# Fitting an antibody to a mixed surface on IMP dehydrogenase

How do you bind a surface where oily side chains sit right beside charged ones? Our site on inosine-5'-monophosphate dehydrogenase has helices bearing aliphatic, acidic and basic residues, and a loop in which arginines flank a phenylalanine. Covering such a surface displaces water, so a binder must offer the buried polar groups something in return.

Here is the target: MTVRTILEEKGYDVQTIGPDVKVRDATHMLAEKRIGAIVVTDAERRVVGILSERDVVRVVGVDGPGRLDDPVSAVMTTKVVTCDGNETVHQIMEQMTAGRFRHLPVVQGGKLVGIVSIGDVVKHRLAEMERESHQLREYIMTA

Here is our starting antibody Fv: VH: QVQLVQSGAEVKKPGASVKVSCKAFGYTFTDSYIHWVRQAPGQGLEWVGWINADNGETNYAQKFQGRVTMTRDTSISTAYMELSRLRSDDTAVYYCARQRETGIDLDIWGQGTMVTVSS VL: DIQMTQSPSSVSASVGDRVTIACRASESIEILLNWYQQRPGKAPQLLIYAASVLASGVPSRFSGSGSGTDFTLTINSLQPEDFATYYCQQMYGDSSTFGGGTKLEIK

Structure prediction before any mutation:
Amino acid sequence: MTVRTILEEKGYDVQTIGPDVKVRDATHMLAEKRIGAIVVTDAERRVVGILSERDVVRVVGVDGPGRLDDPVSAVMTTKVVTCDGNETVHQIMEQMTAGRFRHLPVVQGGKLVGIVSIGDVVKHRLAEMERESHQLREYIMTA
Amino acid sequence: QVQLVQSGAEVKKPGASVKVSCKAFGYTFTDSYIHWVRQAPGQGLEWVGWINADNGETNYAQKFQGRVTMTRDTSISTAYMELSRLRSDDTAVYYCARQRETGIDLDIWGQGTMVTVSS
Amino acid sequence: DIQMTQSPSSVSASVGDRVTIACRASESIEILLNWYQQRPGKAPQLLIYAASVLASGVPSRFSGSGSGTDFTLTINSLQPEDFATYYCQQMYGDSSTFGGGTKLEIK
Repeated sequence: MTVRTILEEKGYDVQTIGPDVKVRDATHMLAEKRIGAIVVTDAERRVVGILSERDVVRVVGVDGPGRLDDPVSAVMTTKVVTCDGNETVHQIMEQMTAGRFRHLPVVQGGKLVGIVSIGDVVKHRLAEMERESHQLREYIMTA
Repeated sequence: QVQLVQSGAEVKKPGASVKVSCKAFGYTFTDSYIHWVRQAPGQGLEWVGWINADNGETNYAQKFQGRVTMTRDTSISTAYMELSRLRSDDTAVYYCARQRETGIDLDIWGQGTMVTVSS
Repeated sequence: DIQMTQSPSSVSASVGDRVTIACRASESIEILLNWYQQRPGKAPQLLIYAASVLASGVPSRFSGSGSGTDFTLTINSLQPEDFATYYCQQMYGDSSTFGGGTKLEIK
């Protein structure tokens, strides 16, 4: 089972903003959508960063509310771990648990195509393990 | 036969250190994280931290930063937790527990090690 | 850190009763919630993982439900061996946390 299988089931919808969007506007979107982070893409849908509520709190807390007028590119996390649709659910689960990533942008041909959450990955990995266990049990019972 | 076996009870004075061991049996130790969880008498469970048995990476609860050190020896499939500058409120049963590399749960627990800190 | 609030802190019930225990997270943990049973004098044991999946060997009278912030453990037809303390645990954040526990006393 691959990341592409997850996206085929959950859908490809992903919330994005451009790097020139003001932090103030991104904060409104985070609150309105009730999400903790938003993917930052350029005009060609390449992932250039992630802006989290934690990033905003850190910058405003340290430097004051004037930073709300900055572009998201000035405050976002730019070292973003991404994956592609061909990676296995098992590999992604290991990567996300080891790195403690909650969300993982999915990139195809250099472009953002979707996002998977740790909950998505866990759910699909559990279904995969259940199927493997069932197949083994059937093999033993027919012997 | 998957099990975690911990070292025996310890009695320490305030200011000392304690090192508890947790030996794994019946599975590939390096395919896991070992979590440490403590429980003071009559109290609930409190997470202390984990160690990645494969690469030795650690993550500690903020409360224990600077006082706890977690290590492992892969040649004998053993994890260790050392807690320094002990005080009386560190008196607790200390459990180790396994998280499988691809799991999100603590499926196997050690029997617990009682650490008593008294003058 | 993500706080986990369990309720009630204790409950008394009779054999055969249905018991429900609640666990609430301070922020969404999706389905990364586990339940543990701890009998007096024993180590905790995994009961339910991923909010709703029974661990191996756990009787079907136990069930878990919920996602996001609100979770429930249910015991249908309570048995004498179910006298224990129950803990929820989140594994979503960088640091894990446990709920305060619910002591189940059987009359």

Numbering is sequential along each chain, and I call the antibody's residues heavy or light. Every structure and outcome here comes from prediction rather than measurement. A script chooses the mutations, and each variant is built on the running best and compared with it.

## The light-chain loops and their neighbours

We begin with light E30->S and light G93->Y. Light E30, in CDR-L1, hydrogen bonds to target S117 and to the backbone of target G119, against which it rests. Light G93, in CDR-L3, only grazes target R100 and R102.

After these mutations, the predicted affinity is far lower, and no reliable pose emerges. Serine may be too short to replace the glutamate, though the bulky tyrosine could share the blame.

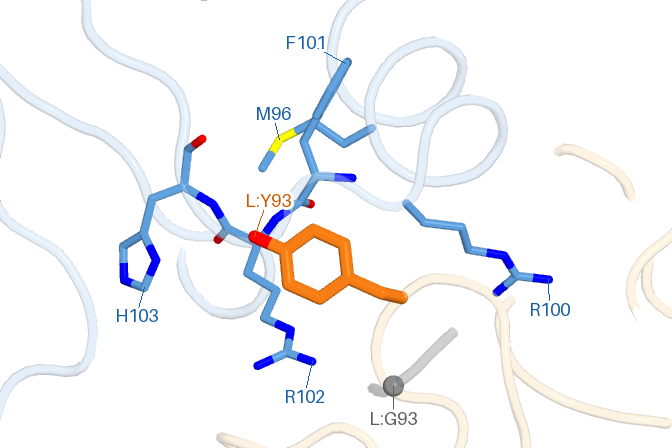
Light G93->Y is laid onto the earlier pose near target R100, F101 and R102, with the old side chain gray, the new one orange and the target's residues blue. Each close-up shows one of several predicted models, with close polar atoms joined by dashes; the text follows the consensus of the predictions, so the two can differ.

Next come light M91->E and light Y92->D, both in CDR-L3. Light M91 has no consistent contact with the target, while light Y92 lies against target R102 and I118.

The predicted effect on binding is strongly unfavorable, and the antibody's placement becomes uncertain. Acids near an arginine sound attractive, but aspartate probably cannot replace a ring that covers both arginine and isoleucine.

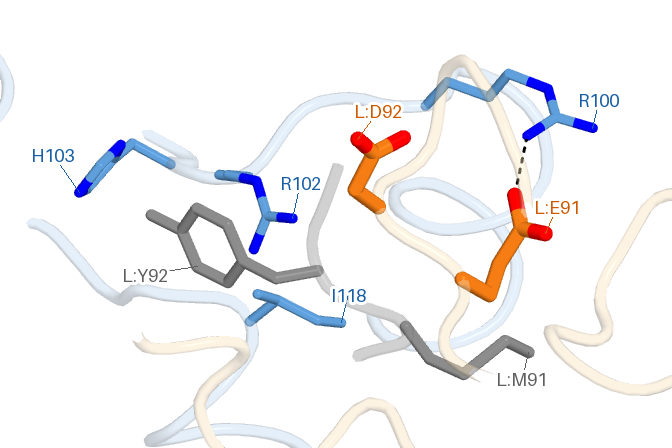
Light M91->E and Y92->D appear with target R100, R102, H103 and I118.

Now take light I31->H with light G93->E. Light I31, in CDR-L1, touches target V122 on a helix, and light G93 sits at the edge of the target's arginine loop.

Following these mutations, the modelled complex is far less stable, with no dependable geometry to inspect. A polar histidine may be a poor partner for valine, but we cannot separate its effect from the glutamate's.

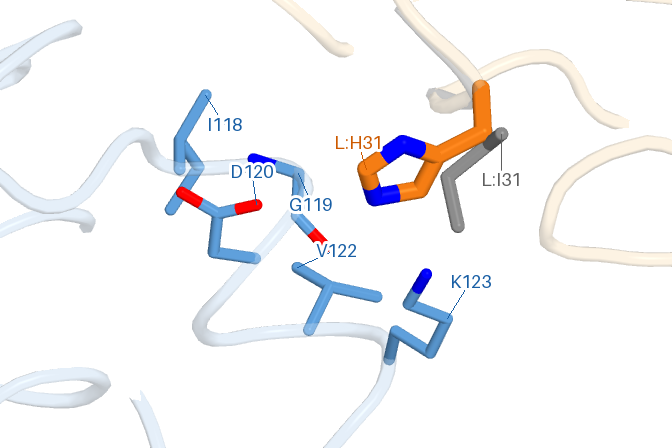
Light I31->H is overlaid on the earlier pose beside target G119, V122 and K123.

Heavy T102->H is paired with light E30->S. The threonine, in CDR-H3, nestles against target H90 and E94, and the glutamate hydrogen bonds to target S117 and G119.

As a result, much of the predicted affinity is lost, and the pose is unresolved. Crowding by histidine and the loss of the glutamate's hydrogen bonds are both plausible causes.

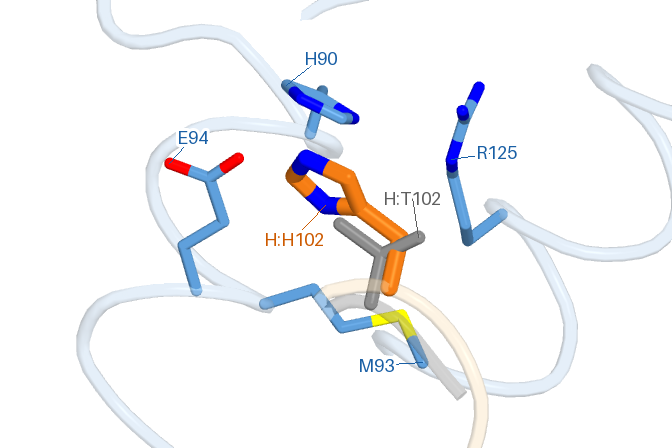
Heavy T102->H is placed on the earlier pose among target H90, M93, E94 and R125.

What about light I29->V with light E30->S? Light I29 makes no lasting contact with the target, whereas its neighbour reaches target S117 and G119.

This CDR-L1 pair greatly weakens predicted binding and leaves no trustworthy pose. Since isoleucine to valine is a mild change, suspicion falls on losing light E30, whose carboxylate is well suited to accepting hydrogen bonds from a hydroxyl and a backbone amide.

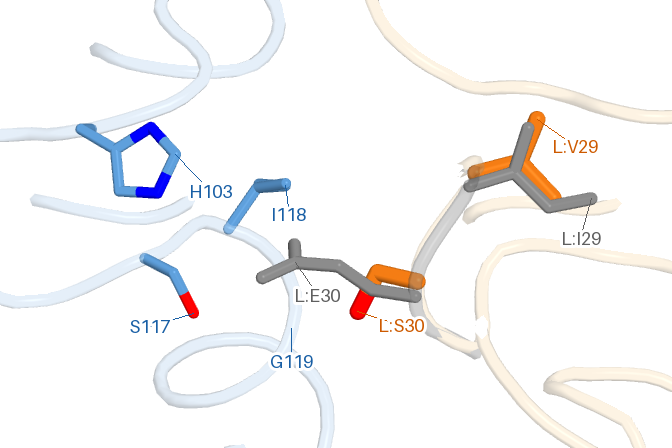
Light I29->V and E30->S are laid onto the earlier pose near target S117, I118 and G119.

Now consider light Y49->L and light Y92->Q. Light Y49, a framework residue, leans on target L126, while light Y92 covers target R102 and I118.

These mutations are expected to weaken the complex severely, so the starting design remains the running best. There is no convincing pose, but I suspect that at least one of these flat rings supplies packing that its smaller replacement cannot.

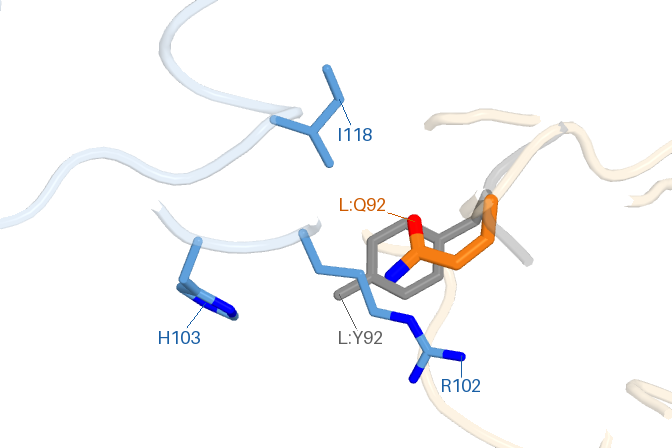
Light Y92->Q is superimposed on the earlier pose with target R102, H103 and I118.

## Around CDR-H3 and CDR-L3

We turn to heavy E101->R and light D94->Q. Heavy E101, in CDR-H3, lies against target E94, putting like charges close together. Light D94, in CDR-L3, only brushes target R54 and R100.

After these mutations, the predicted affinity is higher, and both are carried forward in a new running best. Heavy R101 still contacts target E94, and light Q94 hydrogen bonds to the backbone and side chain of target R100. Elsewhere, heavy Y33 meets target T97, and light Y92 gains a backbone hydrogen bond with target R102. Relief of repulsion and the new hydrogen bonds may both help, but neither mutation is tested alone.

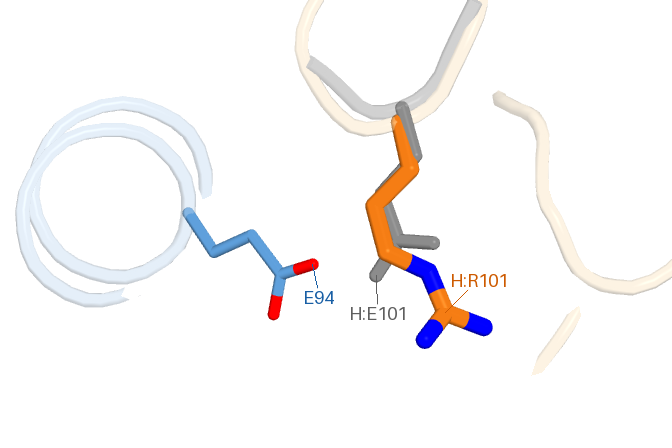
Heavy E101->R is shown beside target E94.

On that background come heavy T102->Y and light E30->T. Heavy T102 touches target H90 and E94, and light E30 still bonds to target S117 and G119.

The computed verdict on binding is strongly unfavorable, with no settled pose. Threonine, like serine, lacks glutamate's reach and charge, and tyrosine may be too large for the heavy-chain position.

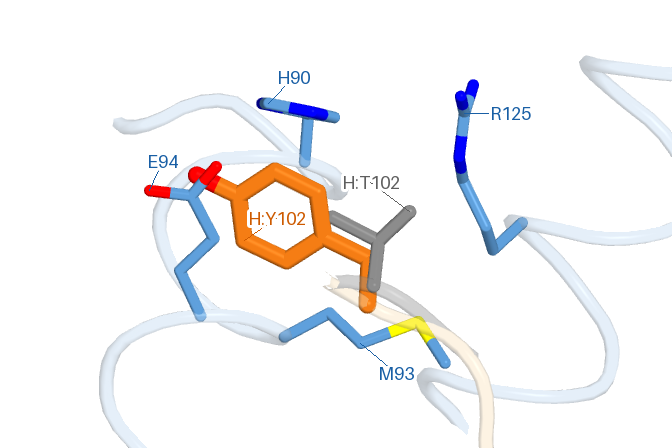
Heavy T102->Y is overlaid on the earlier pose near target H90, M93, E94 and R125.

The next variant combines light Y92->D and light Q94->Y. Light Y92 packs against target R102 and I118 and has its backbone hydrogen bond, while light Q94 engages target R100.

Following these mutations, the complex is predicted to be much less stable, and the antibody cannot be placed with confidence. A likely cost is removing the ring and the amide together, and a tyrosine further along the loop does not appear to compensate.

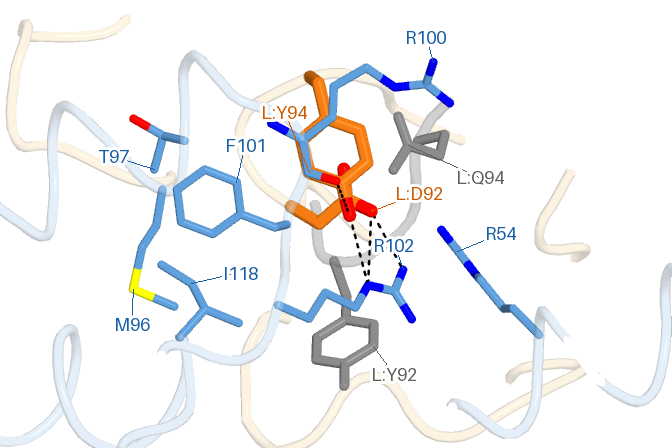
Light Y92->D and Q94->Y appear with target R54, R100, R102 and I118.

Now we have light E30->S with light Q94->L. Both original residues make hydrogen bonds, the glutamate to target S117 and G119 and the glutamine to target R100.

As a result, predicted affinity drops steeply, and no clear pose remains. Leucine's side chain cannot hydrogen bond and serine's is short, so both polar attachments may be lost.

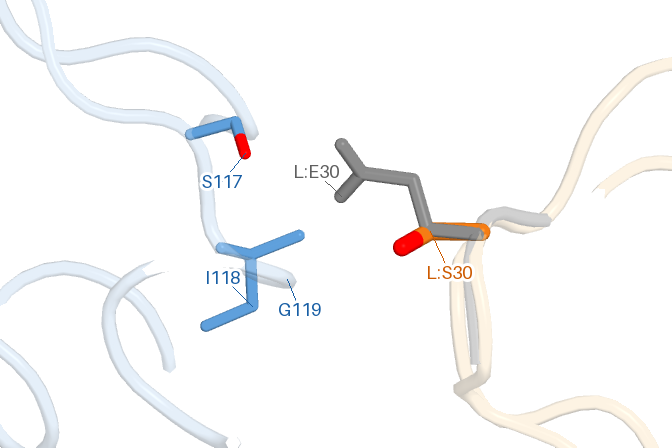
Light E30->S is set on the earlier pose beside target S117, I118 and G119.

Consider heavy I104->P with light Q94->D, which restores the starting aspartate. Heavy I104, in CDR-H3, rests on target V122, and light Q94 bonds to target R100.

This pair in the two CDR3 loops weakens predicted binding. The proline only skims target M93 and V122, while light D94 trades the hydrogen bonds to target R100 for a salt bridge with target R54. That salt bridge apparently does not repay what is given up.

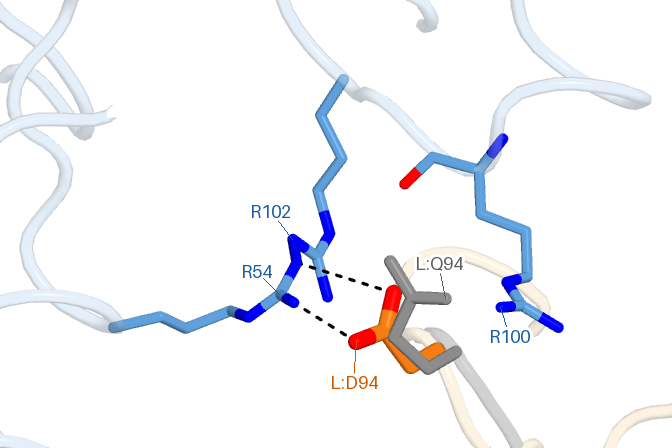
Light Q94->D is drawn with target R54, R100 and R102.

## Across the helices and the arginine loop

Next are heavy Y33->I and light I31->M. In the running best, heavy Y33 of CDR-H1 contacts target T97, and light I31 lies against target K123.

These mutations are expected to leave the complex about as stable as before, and they are not kept. Heavy I33 hardly reaches target T97 and R100, while light M31 spreads over target G119, V122 and K123. A backbone hydrogen bond appears between heavy R101 and target T97, and the one between light Y92 and target R102 disappears. The gains and losses may simply cancel.

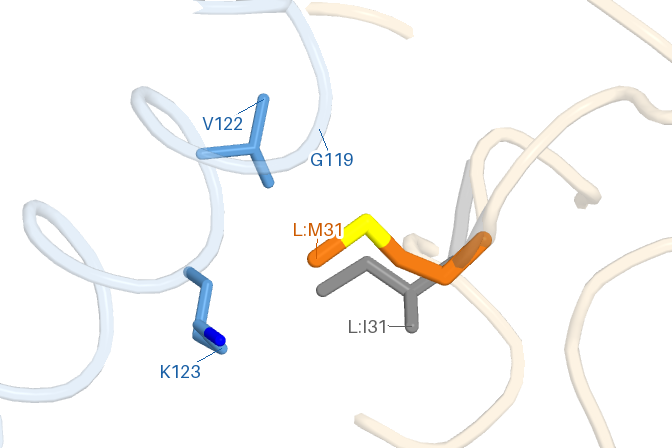
Light I31->M is shown with target G119, V122 and K123.

Now try heavy T102->K with light A50->V. The threonine sits against target H90 and E94, and the alanine, in CDR-L2, makes only glancing contact with target V122 and L126.

After these mutations, the computed affinity is far lower. The valine does pack against target V122 and L126, and the lysine touches target E94, but the pose shifts. Heavy Y33 leaves target T97, and light Q94 loses its bond to the backbone of target R100. The added bulk may push the antibody out of register.

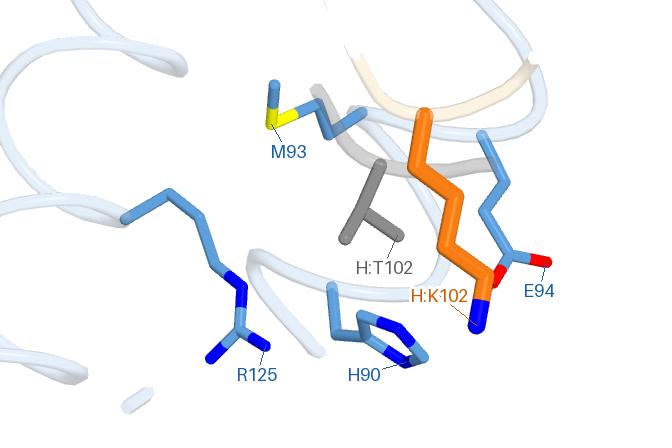
Heavy T102->K appears among target H90, M93, E94 and R125.

Heavy T102->H and heavy I104->P both fall in CDR-H3, where the threonine meets target H90 and E94 and the isoleucine meets target V122.

For binding, the prediction is strongly unfavorable. Yet both new residues keep the same partners, and the visible loss is the backbone hydrogen bond between light Y92 and target R102. The contacts do not explain so large a drop.

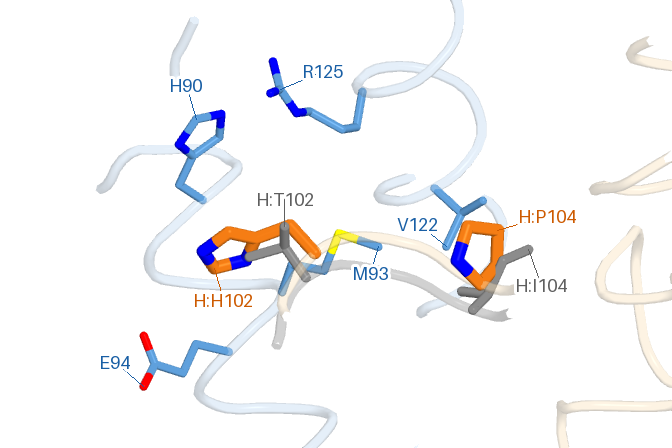
Heavy T102->H and I104->P are drawn with target H90, E94 and V122.

Take heavy I104->W together with light G93->D. The isoleucine contacts target V122, and the glycine scarcely reaches target R102.

Following these mutations, the modelled complex is less stable. Locally things look attractive: the tryptophan hydrogen bonds to target T97 and covers target T97, I118 and V122, while the aspartate touches target R102 and forms a salt bridge with target R54. However, the backbone hydrogen bonds linking light Y92 to target R102 and light Q94 to target R100 are lost. The new contacts may come at the price of unseating CDR-L3.

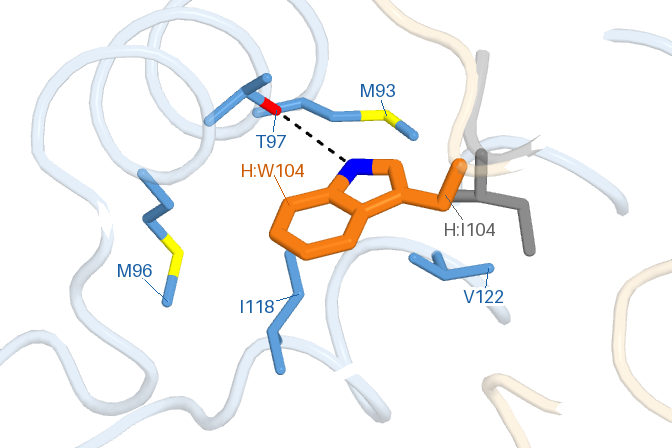
Heavy I104->W is shown near target M93, T97, I118 and V122.

Now consider heavy W50->Y and light G93->L. Heavy W50, in CDR-H2, lies against target R100, while light G93 has only marginal contact with target R102.

As a result, predicted affinity is gained, and this variant becomes the running best. Heavy Y50 hydrogen bonds to target R100, and light L93 packs among target R100, F101, R102 and I118. Light Q94 adds packing and a hydrogen bond with target R102, although heavy Y33 loses target T97 and heavy T102 loses target H90. Leucine plausibly fills space that glycine leaves empty, but the tyrosine may share the credit.

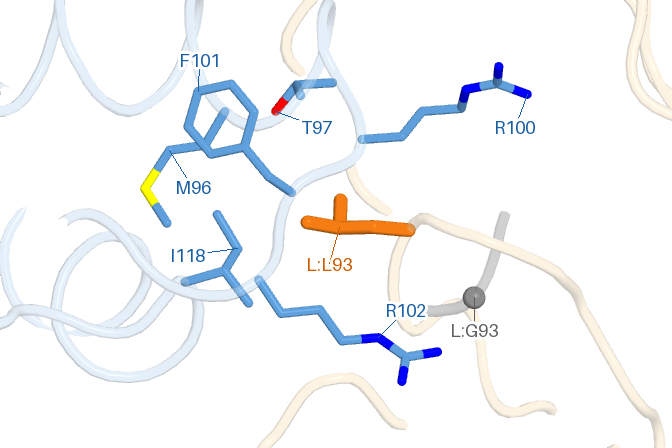
Light G93->L appears with target R100, F101, R102 and I118.

## The interface as a whole

That variant is our overall best, carrying heavy W50->Y, heavy E101->R, light G93->L and light D94->Q. It is predicted to bind far better than the start, with moderate confidence in the modelled interface.

Here is its sequence: VH: QVQLVQSGAEVKKPGASVKVSCKAFGYTFTDSYIHWVRQAPGQGLEWVGYINADNGETNYAQKFQGRVTMTRDTSISTAYMELSRLRSDDTAVYYCARQRRTGIDLDIWGQGTMVTVSS VL: DIQMTQSPSSVSASVGDRVTIACRASESIEILLNWYQQRPGKAPQLLIYAASVLASGVPSRFSGSGSGTDFTLTINSLQPEDFATYYCQQMYLQSSTFGGGTKLEIK

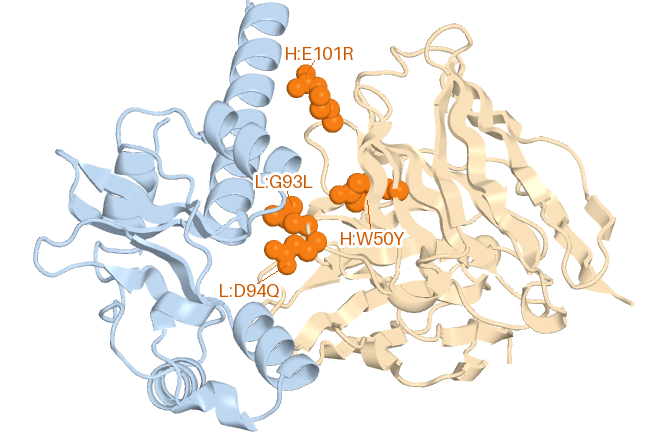
The whole final complex shows the target in pale blue and the antibody in pale orange, with side chains that differ from the start as orange spheres.

So what does this target want? The mutations all come in pairs, so preferences at single positions are inferences. At the target's arginine loop, the predictions favor packing combined with neutral hydrogen bonding: an aromatic ring at light 92, leucine at light 93, glutamine at light 94 and tyrosine at heavy 50.

Along the helices, they favor glutamate at light 30, reaching target S117 and G119 despite the nearby negative charge of target D120. They also favor arginine at heavy 101, which forms a salt bridge with target E94 in the final model, and a compact threonine at heavy 102. Heavy I104 and light I31, L32 and Y49 provide hydrophobic cover for target I118, V122 and L126.

The predictions argue against shortening light E30, removing the ring of light Y92, enlarging heavy T102, or putting proline or tryptophan at heavy 104. They also discourage adding acids to CDR-L3 just because arginines are near: every variant that does so is predicted to bind less well, even when a salt bridge forms.